User: Which surface of the Caulobacteraceae ribonuclease E inhibitor RraB does this antibody Fv cover?

Target: MSVFELNADVLAKLAASGADMISVRPVDFSVVFPDQEAAEAFAFLVRAKGFTTSIRRGDEDTASWDVTATLPLSPTCEAITIVELELEGMANPYGGQTDGWGFMRTMASSNQNT

Starting Fv: VH: QVQLQESGPGLVKPSETLSLTCTVSGGLIGAFGVRWGWIRQPPGKGLEWIGSIRNRGRTYYNPSLKSRVTISVDTSKNQFSLKMNSMTAADTAVYYCARQDPGVIKTDPDYIVYIFVYWGQGTLVTVSS VL: QSALTQPPSVSGAPGQRVAISCTGSSANIGAGSYVHWYQQLPRTAPKLLIYGNSNRASGVPDRFSGSQSGTSASLVITGLQPEDEADYFCQSYDSSLKARVFGTGTKVTVL

The two are predicted to dock like this:
């Protein structure tokens, strides 16, 4: 199944659940790097393209640095897929790979966050 | 409500491969920011993390088991799976699947902890000749 | 040798305070790895109680509290109730083993 087909499936399920699929909204893209320097270099590059970024380290793997790159866009399958492929291409020279996307991660994600 | 359910054979012969599946309901396997893990517990003993998988297939394995473990995702079936080769009697255990959710620590906001919040009921796997 | 060691059992009467230690090392708790605590009732899956050393999970009573100091962590149950009789496990990350590790487990008995 292609990346486009995977994204189409996710977007169809989000639309069926009542999510607004028309408005321009912040979309979060996750890109994972093996070290802090690579993550920071990537974040610098994508900020120049209009993304806002945050960099976080996970709690168990010192080789896992997560960049969340956020861009306001209308979440069509084509737009999401184009951005993911562009981020993948920009990440590859630094050993990074994309790790999915989502809308604003809110209080609905975990019981331990309340 | 997110629910997880393990399925697979309860009996495996020595040297053969264990194959377990975790079916996710009430949520999407592709949910942003979470991880999916396998943990086992030998009867009457403690818990051992086997490995985890995150969106787009990046895996993290317990190094003590890594040579014989594979974790994978099937997004079309909303499932993730465990394969463990070369089973021995020491591998007899209850096997749990779990979802790991991100937790933010107020005093350390640039650091995310991934915590086993949702667990399946567990499935006993016996390795016997 | 287990990376995180707990006493095998502790006991207390209803209403009393019990404490469960989780003794780690410089490779895990002492390296700044956070400690999480799980309760396991008989024949059930573990349930999250405390994450990030001291944060209670949703729905967990405030009589459960966690702390960390040096290379060790502690779970304290005050006002002990009969339903608290269970096994309790700490969990952290160990940088030498490069693995998530669970403690040896503690059975809490309510007398």
């Amino acid at each position: 199944m292609s990346v486009f087909e995977l994204n189409a499936d996710v977007l169809a399920k989000l639309a069926a659940s009542g999510a607004d699929m028309i408005s321009v909204r912040p979309v979060d893209f996750s890109v994972v790097f093996p070290d802090q320097e690579a993550a920071e270099a990537f974040a610098f590059l994508v900020r120049a393209k209009g993304f806002t970024t945050s960099i976080r380290r996970g709690d168990e793997d010192t080789a896992s640095w997560d960049v969340t790159a956020t861009l306001p866009l209308s979440p069509t399958c084509e737009a999401i897929t184009i951005v993911e492929l562009e981020l993948e291409g920009m990440a590859n020279p630094y050993g990074g790979q994309t790790d999915g996307w989502g809308f604003m991660r809110t209080m609905a994600s975990s019981n331990q966050n309340t | 409500q997110v629910q997880l359910q393990e399925s697979g054979p309860g009996l495996v012969k020595p040297s053969e491969t264990l194959s377990l599946t975790c079916t996710v309901s009430g949520g999407l396997i592709g949910a942003f920011g979470v991880r999916w893990g396998w943990i086992r517990q030998p009867p009457g003993k403690g818990l051992e993390w086997i490995g985890s998988i995150r969106n787009r297939g990046r895996t993290y394995y317990n190094p003590s088991l890594k040579s014989r473990v594979t974790i994978s995702v099937d997004t079309s079936k909303n499932q993730f799976s465990l394969k463990m080769n070369s089973m021995t009697a020491a591998d007899t255990a209850v096997y749990y699947c779990a979802r790991q959710d991100p937790g933010v620590i107020k005093t350390d906001p640039d650091y995310i902890v991934y915590i086993f919040v949702y667990w399946g009921q567990g499935t006993l796997v016996t390795v016997s000749s | 040798q287990s990376a995180l060691t707990q006493p095998p059992s502790v006991s207390g009467a209803p209403g009393q305070r019990v404490a469960i230690s989780c003794t780690g090392s410089s490779a895990n708790i002492g390296a700044g790895s956070y400690v999480h605590w799980y309760q396991q009732l008989p024949r059930t899956a573990p349930k999250l109680l405390i994450y990030g050393n001291s944060n209670r999970a949703s729905g967990v009573p405030d009589r459960f509290s966690g702390s960390q100091s040096g290379t060790s962590a502690s779970l304290v149950i005050t006002g002990l109730q009969p339903e608290d009789e269970a096994d309790y496990f700490c969990q952290s990350y160990d940088s030498s083993l490069k693995a998530r590790v669970f403690g040896t487990g503690t059975k809490v008995t309510v007398l």

Model: It covers strands around S30, R57 and W101, the acidic D59–D61 loop and parts of nearby helices. All structures and binding outcomes here are computed, not measured. HC and LC mark the antibody's heavy and light chains, each numbered sequentially; unprefixed residues are the target's. Each variant is compared with the baseline, the best design so far.

User: Could HC Y111F boost binding?

Model: No, predicted binding stays level. Either ring at this CDR-H3 position rests against R57, G58 and D59, so the hydroxyl seems dispensable.

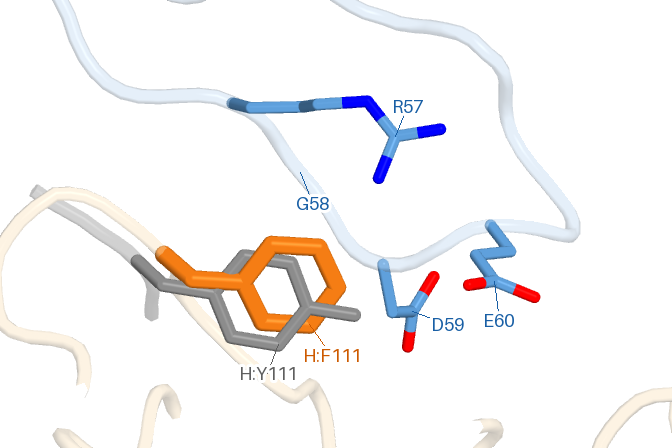
HC Y111F beside target R57–E60, with the old side chain gray, the new one orange and target residues blue. Here and below, any dashes link polar atoms that lie close in one sampled model; the text goes by what most predictions agree on, which may be fewer bonds.

User: Does HC Y111D make it a weaker binder?

Model: Yes, it is predicted to be weaker. The ring's contacts vanish and the pose shifts. A short, negative side chain probably suits the neighborhood of D59 poorly.

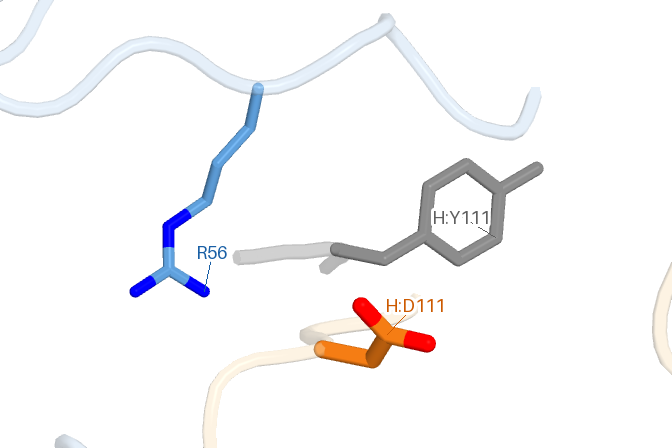
HC Y111D near target R56, with the old binder laid onto the new pose.

User: In what direction, if any, would LC S58M move binding?

Model: Modelled binding stays put. The pose shifts, but neither residue at this CDR-L2 position keeps hold of the target.

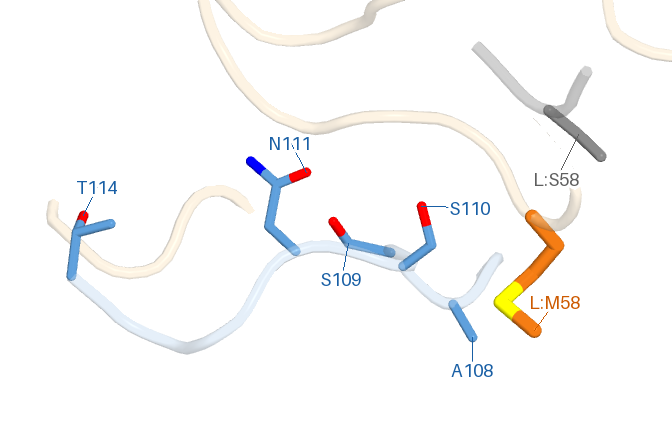
LC S58M with target A108–N111 and T114.

User: Is the variant combining HC F32N/R35P/N55A and LC Y93L an improvement?

Model: No, a large predicted regression. In CDR-H1, HC F32 covers D28, S30 and G100–G102, whereas asparagine only grazes S30 and W101. Proline removes HC R35's salt bridge to E60, and HC A55 hardly reaches D99, although LC L93 still meets E60. No single mutation can be blamed.

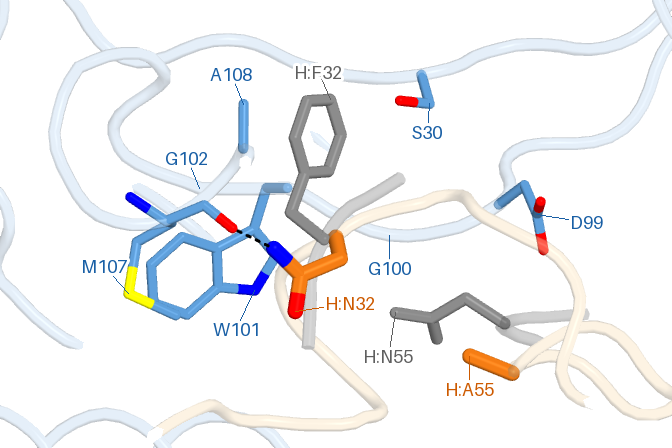
HC F32N/N55A near target S30 and D99–G102.

User: What happens to affinity with HC R54Y/N55K/I112H/I115H?

Model: Predicted affinity falls sharply. In CDR-H2, HC R54's salt bridges to D66 and D99 disappear, though HC K55 hydrogen-bonds to the D99 backbone. In CDR-H3, HC H112 bonds to R56 but lacks isoleucine's backbone hydrogen bonds with R57 and D59. HC position 115 has no lasting contact either way. Both sets of lost bonds may contribute.

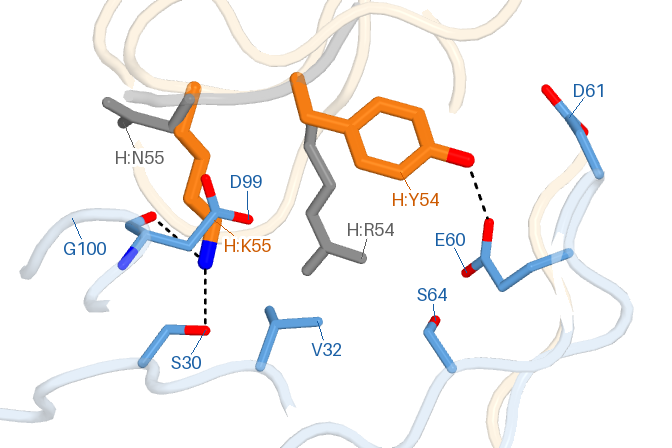
HC R54Y/N55K near target S30, S64 and D99.

User: Could HC F32Y/Y60W/Y111R/I112P strengthen binding?

Model: No, it is expected to reduce binding. HC P112 has no amide hydrogen to donate, and its backbone pairing with R57 and D59 is gone. HC R111 bridges to E60 but sits near positive R57, HC Y32 loses the D28 contact, and HC W60 meets T62 instead of D61. The broken pairing is a plausible cause, though not isolated.

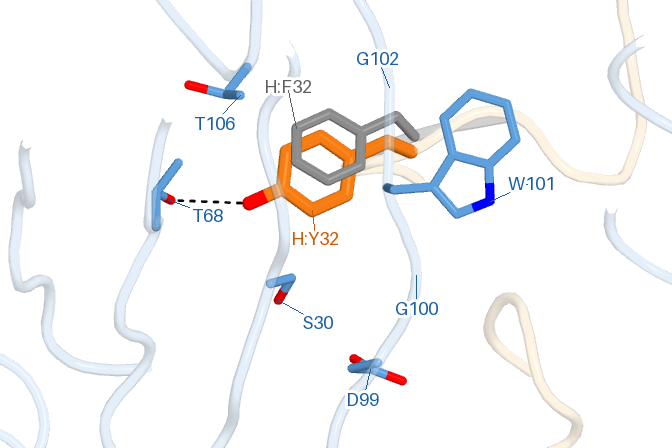
HC F32Y near target S30, W101 and G102.

User: Does HC F32T alone weaken binding?

Model: Yes, according to the prediction. Threonine merely brushes W101, and new CDR-H3 hydrogen bonds in the shifted pose apparently cannot replace the ring's broad packing.

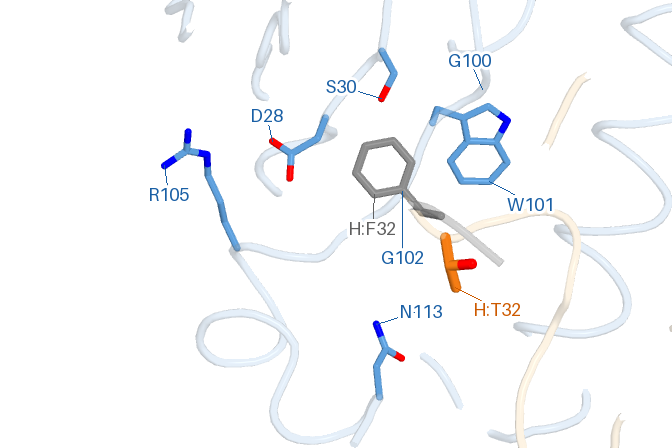
HC F32T beside target D28, S30 and G100–G102.

User: Which way, if any, would HC R99T move binding?

Model: Downward, as modelled. Neither residue makes a steady target contact, so the contacts do not explain it. The arginine might help shape CDR-H3 from its base.

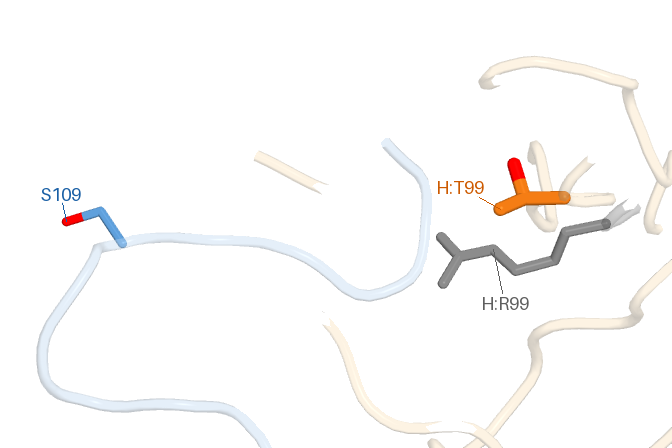
HC R99T with target S109.

User: Does HC D101T/D110N/Y111R/Y114S improve binding?

Model: No, predicted binding is neither better nor worse. HC N110 and HC S114 keep their backbone hydrogen bonds to R57 and D59, which may explain the tolerance for new side chains. HC T101 lets go of target S110, and HC R111 touches only R57. The shifted pose gains some contacts and loses others, and the starting design remains the baseline.

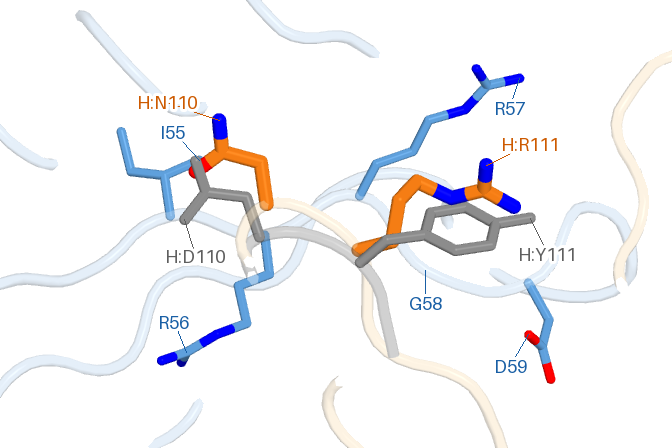
HC D110N/Y111R along target I55–D59.

User: What does LC Y93V do to affinity?

Model: Predicted affinity rises, and this variant becomes the baseline. In CDR-L3, tyrosine lies against E60, while valine meets D59. The smaller residue may let the Fv settle differently: HC R35 gains a salt bridge to D66 and HC R54 one to E60, although LC R100 loses its own to E60.

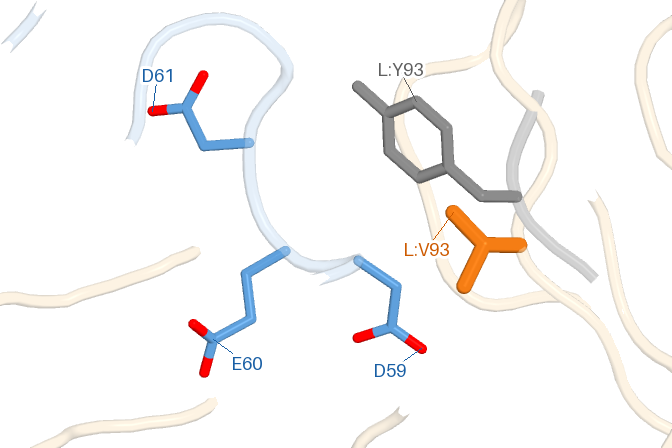
LC Y93V beside target D59, E60 and D61.

User: Could adding HC R58I boost binding?

Model: Yes, it is expected to, and it joins the baseline. Arginine at this CDR-H2 position touches V32; isoleucine contacts both V32 and Q97, and its branched hydrocarbon plausibly suits the nonpolar valine. HC R56 also gains a backbone hydrogen bond to D99, while HC R54's bridge to E60 goes.

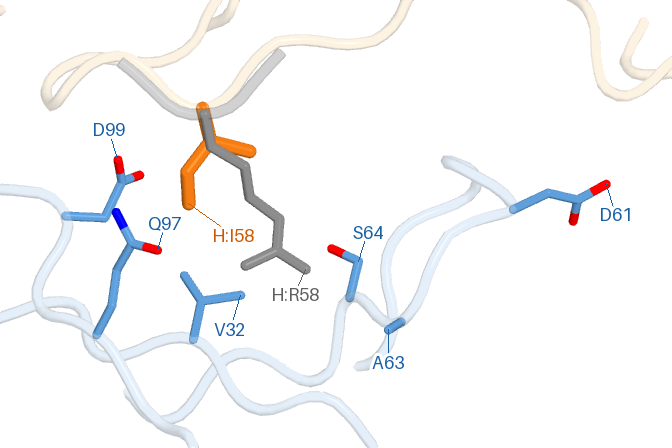
HC R58I near target V32, Q97 and D99.

User: Does LC S95R make the Fv a weaker binder?

Model: No, computed binding is unchanged. The CDR-L3 serine only skims D61, and arginine finds no lasting partner despite the acidic loop nearby.

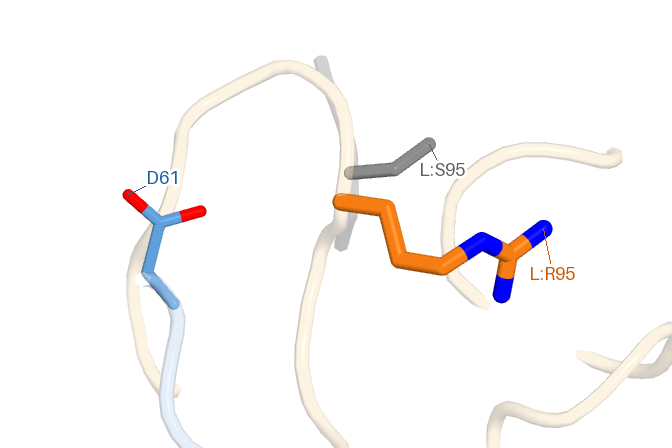
LC S95R near target D61.

User: In what direction would HC F32Y alone move binding?

Model: In neither, by the prediction. Tyrosine keeps the packing against D28 and G100–G102, adding a hydrogen bond to D28 but losing S30. Either aromatic ring seems adequate, and the baseline keeps phenylalanine.

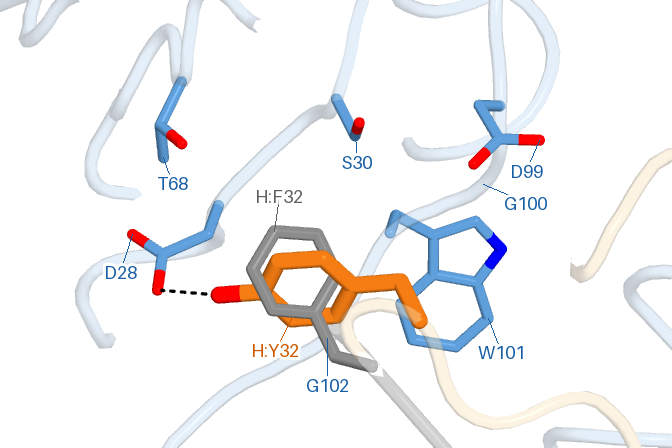
HC F32Y beside target D28, S30 and G100–G102.

User: Does the HC R54I variant represent an improvement?

Model: No, a severe predicted regression. Isoleucine still touches D99 but cannot make arginine's salt bridges to D66 and D99 or its hydrogen bond to S64. The pose shifts, and HC R35 and HC R56 lose contacts too, suggesting that this charge anchors its neighbors.

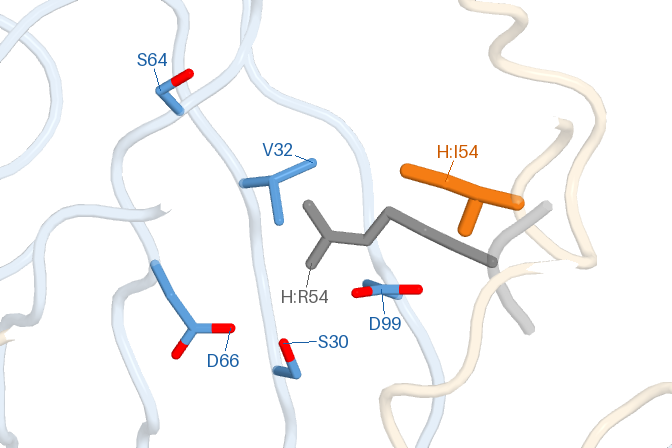
HC R54I near target S64, D66 and D99.

User: What happens to affinity when HC G30A/N55Q/G103T/Y111L is introduced?

Model: Modelled affinity rises, making this the baseline. HC Q55 keeps asparagine's contact with D99 and adds a hydrogen bond to that residue's backbone, perhaps through its longer reach. HC L111 preserves packing against R57 and D59, HC A30 grazes V10 instead of W101, and HC position 103 still has no steady contact. Elsewhere, HC Y60 gains a hydrogen bond to S64, while HC R35 loses its bridge to D66. The credit belongs to the set.

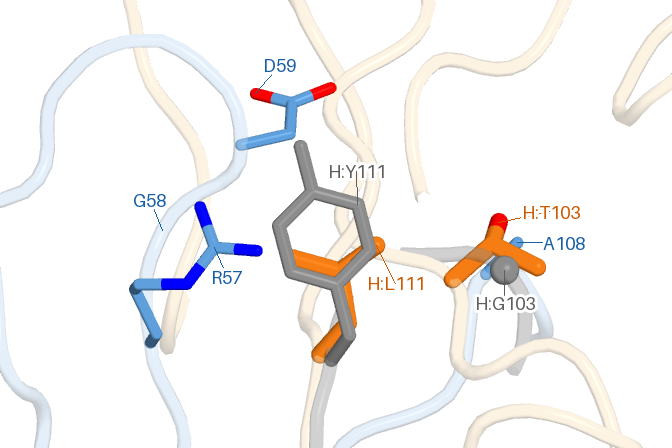
HC G103T/Y111L with target R57–D59 and A108.

User: Which design is best overall?

Model: The one carrying LC Y93V and HC G30A/N55Q/R58I/G103T/Y111L. It is predicted to bind far better than the start, with a confidently modelled interface.

Final Fv: VH: QVQLQESGPGLVKPSETLSLTCTVSGGLIAAFGVRWGWIRQPPGKGLEWIGSIRQRGITYYNPSLKSRVTISVDTSKNQFSLKMNSMTAADTAVYYCARQDPTVIKTDPDLIVYIFVYWGQGTLVTVSS VL: QSALTQPPSVSGAPGQRVAISCTGSSANIGAGSYVHWYQQLPRTAPKLLIYGNSNRASGVPDRFSGSQSGTSASLVITGLQPEDEADYFCQSVDSSLKARVFGTGTKVTVL

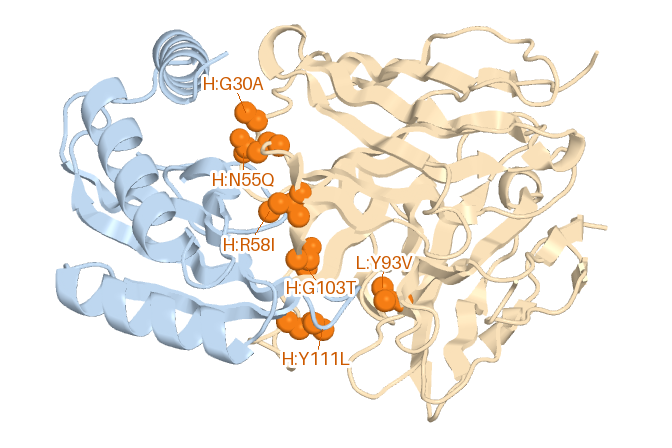
The final complex, with the target pale blue, the binder pale orange and mutated side chains as orange spheres.

User: What does this target want from a binder?

Model: The predictions favor arginine at HC 54 against D66 and D99, and an aromatic ring at HC 32 over G100–G102. Further salt bridges run from HC R35 and LC R100 to the acidic loop and from HC R56 to E84, while the backbone at HC 110, 112 and 114 bonds with R57 and D59.

They also favor branched hydrophobic residues at LC 93 and HC 58, and accept a ring at HC 111. Leucine there and glutamine at HC 55 have support only in combination. They argue against removing the HC 54 charge, shrinking HC 32, or placing aspartate at HC 111 or threonine at HC 99, and, less certainly, against disturbing the backbone pairing at HC 112.